The target was a bacterial RNA polymerase sigma factor, a protein that directs the polymerase to promoters. Its site was a helical surface bearing acidic, polar and hydrophobic side chains.

Target sequence: MSKGHEKEKGNLNPDNTRQYDADSFNRLVLENQEKIYSLFRRMVASHDEADDLTQETFIKVYKNLSKFRRESAPFTWIYRIAVNTGINYLRRQKARQYIGLDSANLKSGDDVNHNSELTNRLLQKALKKISPKQQMVIILRSYQGLPFKEVANIMESTENAAKVNFSHALKSLKRVLENMGASYESM

The starting binder was a nanobody (VHH): QVQLQESGGGLVQAGGSLRLSCAASERISNFKAMGWFRQAPGREREFLAQINRKGDFTYYAESVKDRTTISRDNAKNTVYLEMNNLNADDTGIYFCAAGRRRFSVAPSAYAYWGQGTQVTVSS

This is the structural model for those sequences.
Amino acid sequence: MSKGHEKEKGNLNPDNTRQYDADSFNRLVLENQEKIYSLFRRMVASHDEADDLTQETFIKVYKNLSKFRRESAPFTWIYRIAVNTGINYLRRQKARQYIGLDSANLKSGDDVNHNSELTNRLLQKALKKISPKQQMVIILRSYQGLPFKEVANIMESTENAAKVNFSHALKSLKRVLENMGASYESM
Amino acid sequence: QVQLQESGGGLVQAGGSLRLSCAASERISNFKAMGWFRQAPGREREFLAQINRKGDFTYYAESVKDRTTISRDNAKNTVYLEMNNLNADDTGIYFCAAGRRRFSVAPSAYAYWGQGTQVTVSS
């Protein structure tokens, strides 16, 4: 019995369609924006960058609301947009650095000189030397605490691939940290 | 201290247009978002429109989307709201707001508010 078939044909009042889209977007922002901001704060050096990426993510969510109604869980879909936004940003930053457009602006203005802040700066510096996808797998698994099944759904891979990619990302990060200084034993 | 000052309110005939201005005491490029809200008597503040810092994205409440435009002029340090085809439901106090953080349509996301300007739509 296909009792839901008539609802799929879109017998919706246009005003009702507009109201559903607005309510859906507002709810998605309120429920998810802090999680998305926290993800980006791990990827970028400044509060301003994380805010800009969070805004860009929800702009993309808004522009694709009709496609969203046909996706799986809202959490996974929003995270996919955030992941792609973050990876594209990091690739653009690498490209600008490569052609010298932003070389004078590479020094971020954090002036806190505590030992924990220095260690975080060195870790963030090392993270920038591995690929954006490797950074994201580490952030989703290690900092956001997501199970590999969810990381795989977000990264659009298999669970086994997510485990392998995570292992490779950790090895790459360790190698970069060792090359920066022999005194970092097991970060 | 950040100050926002709305102007351009007043009496408007039904079917007419409103054009509001919001001047800021510091550069509007310092804010991640600027927006317009309104409040009818006895009602909660209602989101109308938001523009991001770059000016390349605008977002509107569905109830006013088809007749509303938000814009910014960094040189004049001003954000504008234009709304057409006004009706009695558009009567209220209109507020300019600014935020330094994250995207949101909720009033709590905006740290700075103007005092508001009254718009009254006569039928």
């Amino acid at each position: 019995m296909s009792k839901g078939h008539e609802k799929e044909k879109g017998n919706l009042n246009p005003d009702n369609t507009r109201q559903y889209d607005a309510d859906s977007f507002n709810r998605l922002v309120l429920e998810n924006q802090e999680k998305i901001y926290s993800l980006f704060r791990r990827m970028v050096a400044s509060h301003d960058e994380a805010d800009d990426l969070t805004q860009e993510t929800f702009i993309k969510v808004y522009k694709n609301l009709s496609k969203f109604r046909r996706e799986s869980a809202p959490f996974t879909w929003i995270y996919r947009i955030a992941v792609n936004t973050g990876i594209n940003y990091l690739r653009r930053q690498k490209a600008r650095q490569y052609i010298g457009l932003d070389s004078a602006n590479l020094k971020s203005g954090d002036d806190v000189n505590h030992n924990s802040e220095l260690t975080n700066r060195l870790l963030q510096k090392a993270l920038k030397k591995i690929s954006p996808k490797q950074q994201m797998v580490i952030i989703l698994r290690s900092y956001q605490g997501l199970p590999f099944k969810e990381v795989a759904n977000i990264m659009e891979s298999t669970e086994n691939a997510a485990k392998v990619n995570f292992s490779h990302a950790l090895k790459s990060l360790k190698r970069v940290l060792e090359n920066m200084g022999a005194s970092y034993e097991s970060m | 201290q950040v100050q926002l000052q709305e102007s351009g309110g007043g009496l408007v005939q039904a079917g007419g247009s409103l054009r509001l201005s919001c001047a800021a005491s510091e550069r509007i490029s310092n804010f991640k978002a600027m927006g317009w809200f309104r409040q009818a008597p006895g009602r909660e503040r209602e989101f109308l429109a938001q523009i991001n810092r770059k000016g390349d994205f605008t977002y509107y409440a569905e109830s006013v989307k088809d007749r509303t435009t938000i814009s910014r002029d960094n040189a004049k340090n001003t954000v504008y709201l234009e709304m057409n085809n006004l009706n009695a439901d558009d009567t209220g106090i209109y507020f300019c707001a600014a935020g330094r953080r994250r995207f949101s349509v909720a009033p709590s996301a905006y740290a700075y508010w103007g005092q508001g300007t009254q718009v009254t739509v006569s039928s």

Residues are numbered sequentially along each chain, without an antibody numbering scheme. Nothing was measured in the laboratory: all structures and effects on binding were computed predictions.

The site included an acidic cluster (D48, D51, D52), a hydrophobic patch (F25, V29, L30, F58, I59, Y62) and the polar residues Q33, E34 and Q55. Each variant was made from the template, meaning the best design up to that point.

The first mutation, R53D, reversed the charge of a CDR2 arginine that formed a salt bridge with target D52. It was flagged as a possible gain in predicted affinity and became the template. The pose shifted: binder N52 gained a hydrogen bond to target Q55, and binder Y59 one to the backbone of target A22, while binder K32 lost target D48 and D51. Since the new aspartate lay near the like charge of target D52, the benefit probably came from the repositioning.

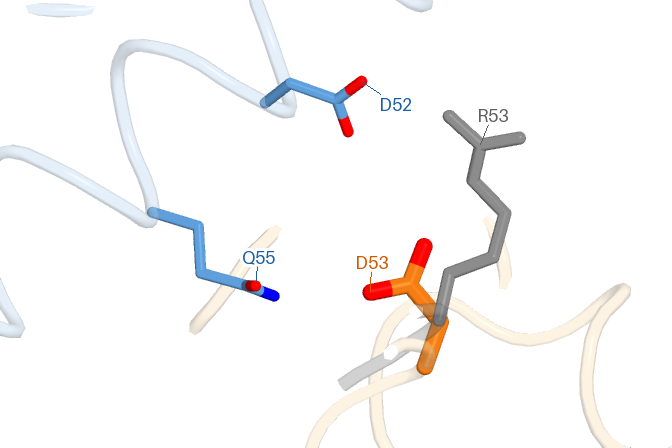
R53D beside target D52 and Q55, with the old side chain in gray, the new one in orange and target residues in blue. The close-ups each come from a single predicted structure, whose polar contacts are dashed; the discussion ignores those that don't recur across predictions.

K32R+F57I+V105S altered all three CDRs. K32 had paired with target D52 and made a backbone hydrogen bond to Q55, F57 had rested on target I59 and Y62, and V105 on target N26. The variant was predicted to outperform the template and replaced it. In another shifted pose, R32 bridged all three aspartates of the acidic cluster, I57 met target F25, and S105 hydrogen-bonded to target Q33. Binder Y59 moved onto target V29 and L30, and binder D53 escaped target D52. Arginine's broad charged group and serine's hydroxyl plausibly suited their partners, although no mutation could be credited alone.

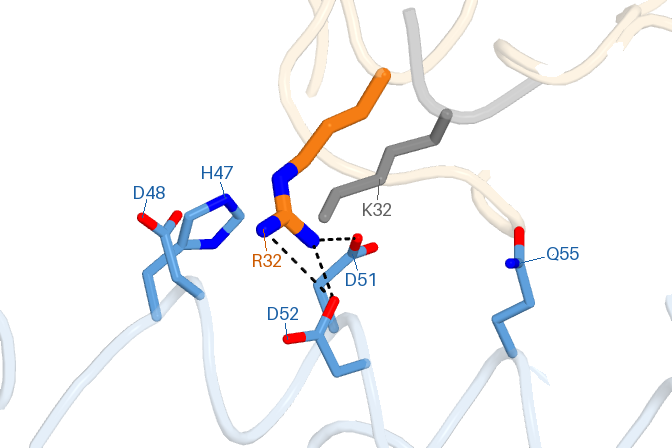
K32R with target H47, D48, D51, D52 and Q55.

In N52T+R100E+S105T, the replaced asparagine had grazed target Q55, the CDR3 arginine had contacted target H47 and paired with D48, and the serine had bonded to target Q33. With these mutations, predicted binding stayed about the same, and the template was kept. T52 had no steady contact, E100 retained only a backbone hydrogen bond to target H47, and T105 brushed target L30 and Q33. The salt bridge from position 100 thus appeared dispensable.

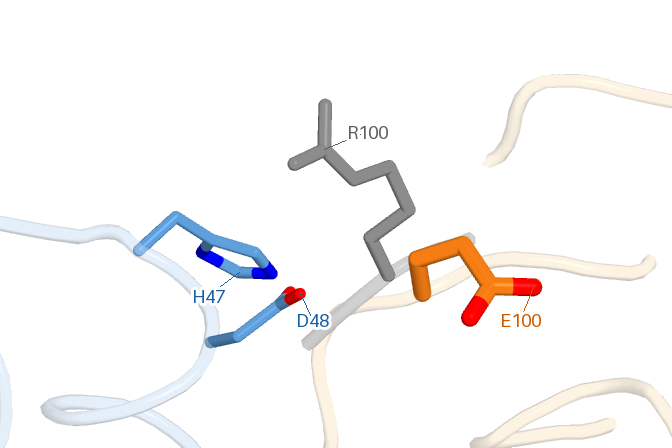
R100E with target H47 and D48.

R102S+S104D changed two CDR3 residues. R102 had formed salt bridges with target D51 and D52 and a hydrogen bond with Q55, while S104 had bonded to target E34. Were the pair adopted, the target was expected to be held far more weakly, so it was set aside. No reliable pose emerged. Removing a positive charge and adding a negative one near target carboxylates was a likely cause.

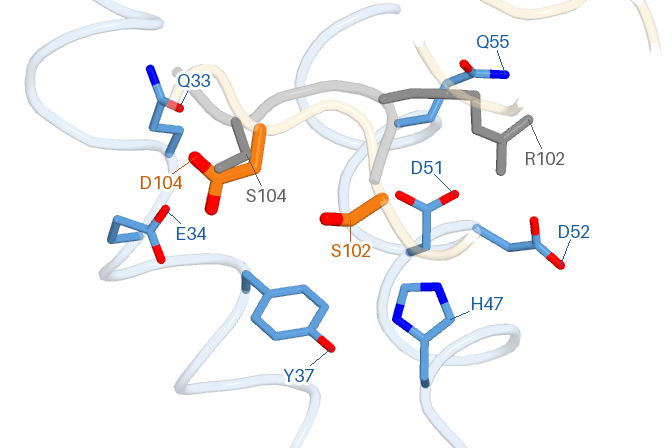
R102S+S104D laid onto the template's pose, with target E34, D51, D52 and Q55.

R32K+R100K+S105V put lysines in place of two arginines facing the acidic cluster and removed the hydroxyl bonded to target Q33. The prediction flagged a large possible loss of affinity, and the template stood. The binder could not be placed with confidence. Because net charge was unchanged, hydrogen-bonding geometry may have mattered, whether that of arginine, serine or both.

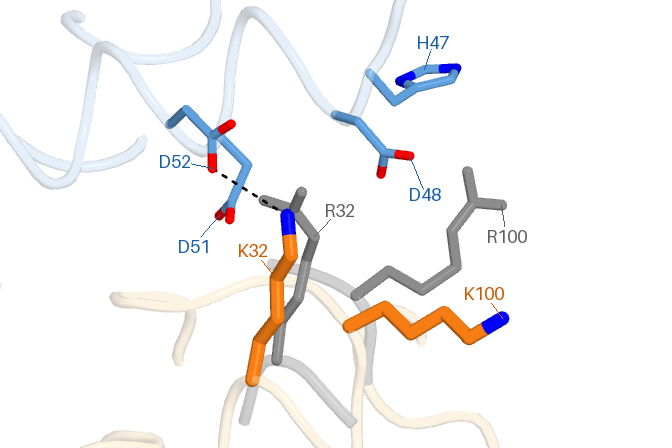
R32K and R100K with target H47, D48, D51 and D52.

R32Y+R100L+R101L replaced the same two arginines along with R101 in CDR3, which had paired with target E34 and lain against Y37. This variant performed far worse than the template in the prediction and yielded no dependable pose. The loss of three positive charges probably left the binder poorly matched to the acidic surface.

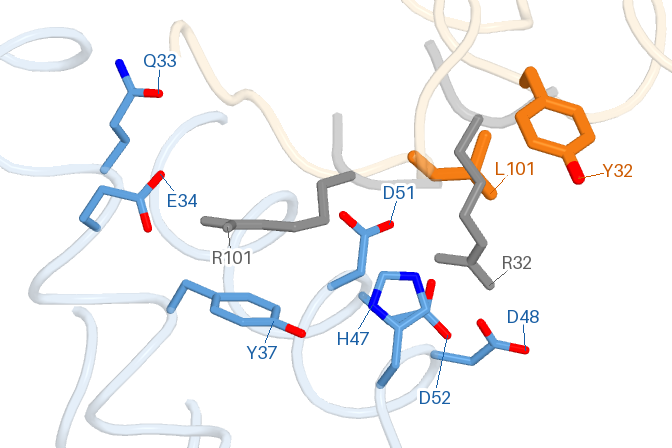
R32Y and R101L superimposed on the template's pose, with target E34, Y37, D48, D51 and D52.

Y59L exchanged the CDR2 tyrosine lying on target V29 and L30 for an aliphatic residue. When it was introduced, modelled binding changed little, and the tyrosine was retained. L59 settled against target N26 and V29, while binder S104 lost its bond to target E34. A sizeable hydrophobic side chain seemed sufficient here, even without a ring.

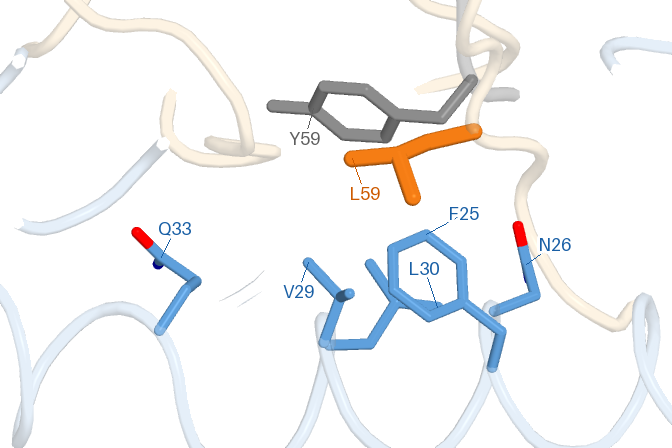
Y59L among target F25, N26, V29, L30 and Q33.

R102P+F103L removed the arginine engaging target D51, D52 and Q55, together with the adjacent phenylalanine, which nestled among target F25, V29, Q55 and F58. Adopting it would have greatly loosened the predicted hold on the target. No trustworthy pose was obtained. Proline cannot form salt bridges and might have distorted CDR3, while leucine might have filled the ring's space poorly.

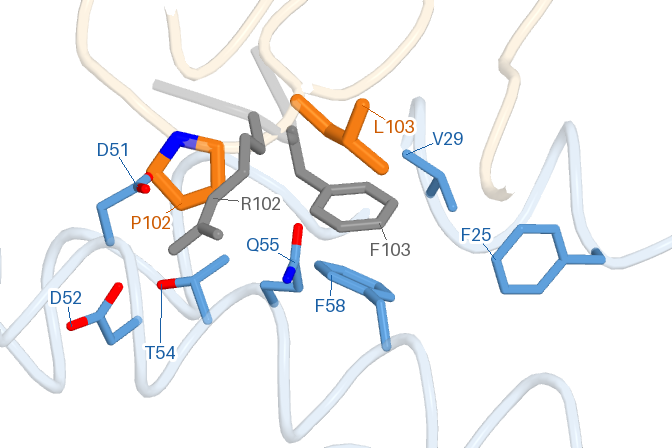
R102P+F103L laid onto the template's pose, with target F25, V29, D51, D52, Q55 and F58.

R102K+F103L altered the same contacts with the acidic cluster and hydrophobic patch, this time with lysine at 102. It was flagged for a large predicted drop in affinity, again without a credible pose. A positive charge at 102 was evidently insufficient alongside L103, but since both variants shared F103L, the two positions could not be disentangled.

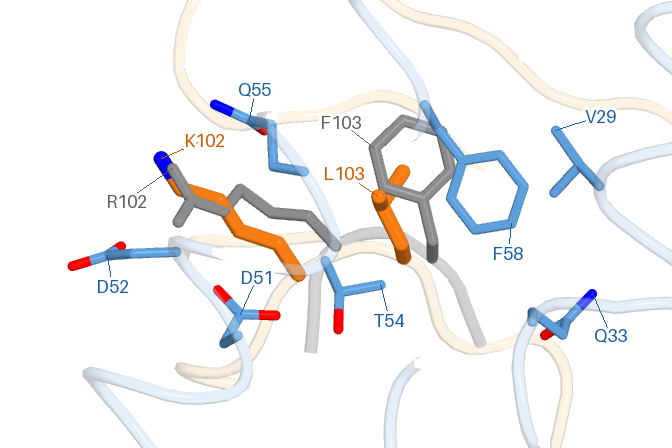
R102K+F103L overlaid on the template's pose, with target V29, D51, D52, Q55 and F58.

N52V+G55T concerned CDR2, where N52 only skimmed target Q55 and G55 had no steady partner. Against the target, the variant was computed to perform better than the template and took its place. V52 still made only glancing contact, whereas T55 packed against target I59. Threonine's methyl group may have extended coverage of the hydrophobic patch, though the valine could also have contributed.

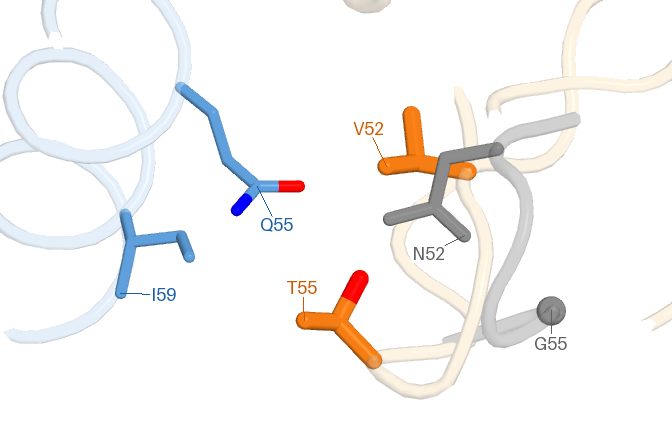
N52V+G55T with target Q55 and I59.

R32K+R101S changed the CDR1 arginine spanning the acidic cluster and the CDR3 arginine contacting target E34 and Y37. With both introduced, predicted binding weakened sharply, and neither was kept. The pose was uncertain. Serine could not replace a salt bridge, and lysine was probably less able than arginine to engage several carboxylates at once.

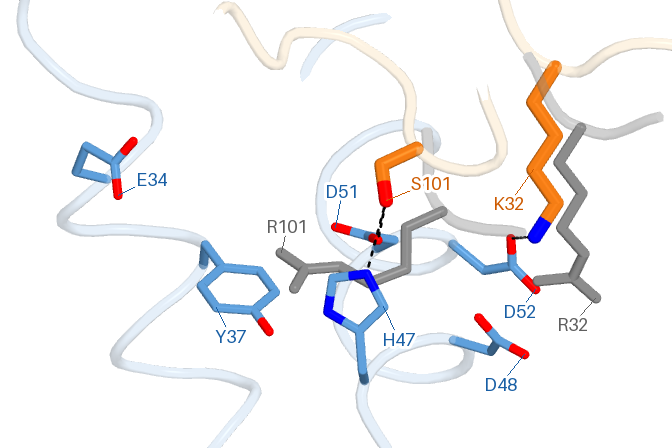
R32K+R101S with target E34, Y37, D48, D51 and D52.

Y59G+S105T removed the tyrosine that covered target V29 and L30 and by now also bonded to Q33, and added a methyl group to the serine bonded to that same glutamine. Had it been adopted, the target would have been held much more weakly, according to the prediction. G59 merely grazed target N26, and T105 target L30 and Q33. Binder T55, I57 and F103 each lost some packing too. As S105T had appeared in a neutral variant and Y59L had been tolerated, lost bulk at 59 was the likelier cause.

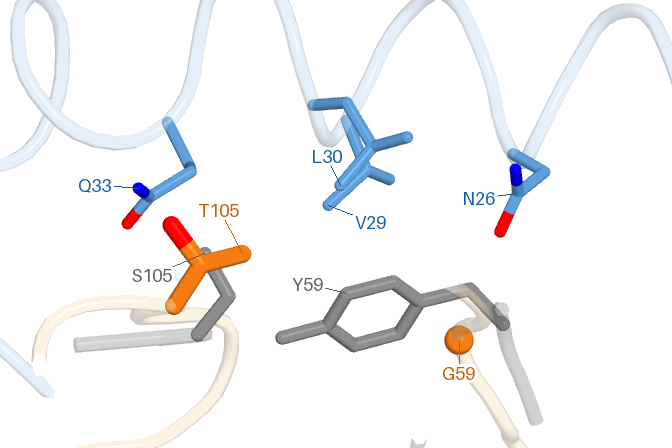
Y59G+S105T with target N26, V29, L30 and Q33.

D53R restored the original arginine where the aspartate lightly touched target Q55. The calculation flagged a large possible affinity loss, so D53 stayed. R53 made a backbone hydrogen bond to target Q55 without recovering its old salt bridge, and binder Y59 lost its bond to target Q33. These small changes did not explain the size of the effect, but its direction agreed with the first variant.

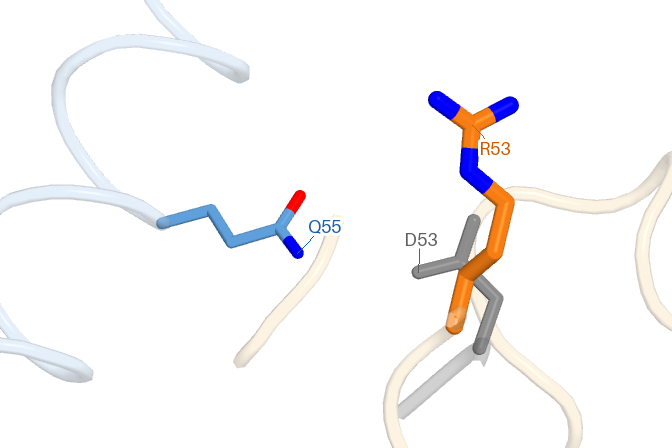
D53R beside target Q55.

F103E substituted a carboxylate for the CDR3 ring seated among target F25, V29, Q55 and F58. The variant fared far worse than the template in predicted binding, and no convincing pose was found. It probably both sacrificed hydrophobic packing and brought a charge into a largely nonpolar spot near the acidic cluster.

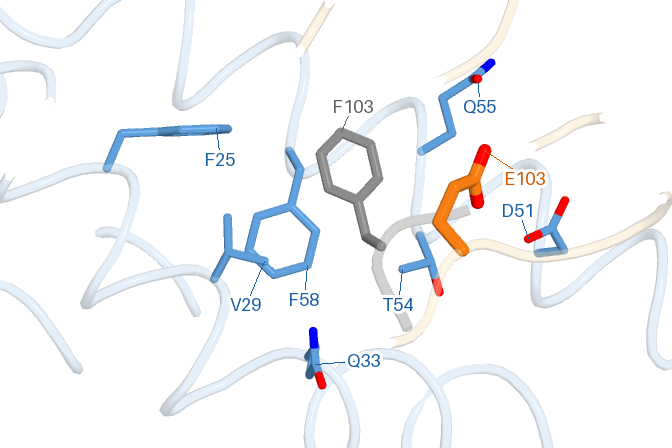
F103E laid onto the template's pose, with target F25, V29, D51, Q55 and F58.

V52L lengthened a CDR2 side chain that made only marginal contact with target Q55. On its introduction, computed binding weakened greatly, and valine was retained. L52 had no steady target contact, binder T55 left target I59, and binder Y59 and F103 lost their hydrogen bonds to target Q33. Position 52 may therefore have acted indirectly, with leucine disturbing the arrangement of its neighbors.

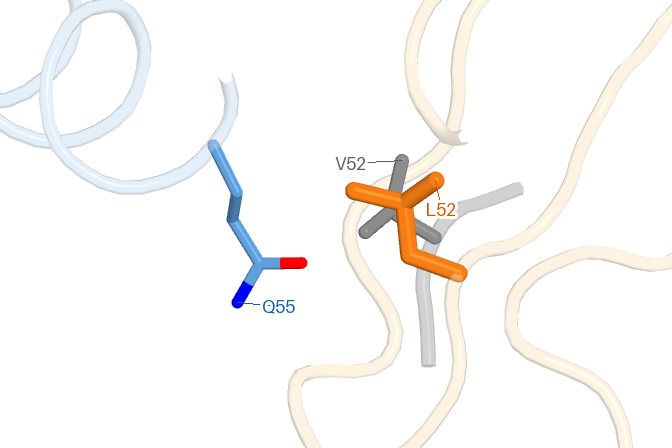
V52L beside target Q55.

The best design overall carried K32R+N52V+R53D+G55T+F57I+V105S: QVQLQESGGGLVQAGGSLRLSCAASERISNFRAMGWFRQAPGREREFLAQIVDKTDITYYAESVKDRTTISRDNAKNTVYLEMNNLNADDTGIYFCAAGRRRFSSAPSAYAYWGQGTQVTVSS

It was predicted to bind far better than the starting nanobody, with moderate confidence in the modelled interface.

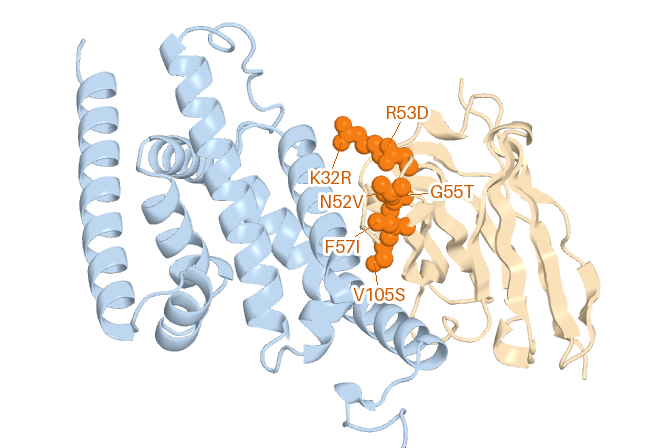
The final complex, with the target in pale blue, the binder in pale orange and side chains differing from the start as orange spheres.

Against this target, the predictions favored arginines at binder positions 32 and 102 facing target D51 and D52, and at 101 facing target E34, although this evidence came from combined mutations. They favored covering the hydrophobic patch with phenylalanine at 103 and tyrosine or leucine at 59, supported by binder I57 and T55. Serines at 104 and 105 supplied hydrogen bonds to target E34 and Q33, but these seemed less essential, as did the charge at 100. Aspartate at 53 and a compact valine at 52 were preferred despite scant direct contact. The changes to avoid were replacing the key arginines, perhaps even with lysine, and placing an acid at 103, glycine at 59, arginine at 53 or leucine at 52.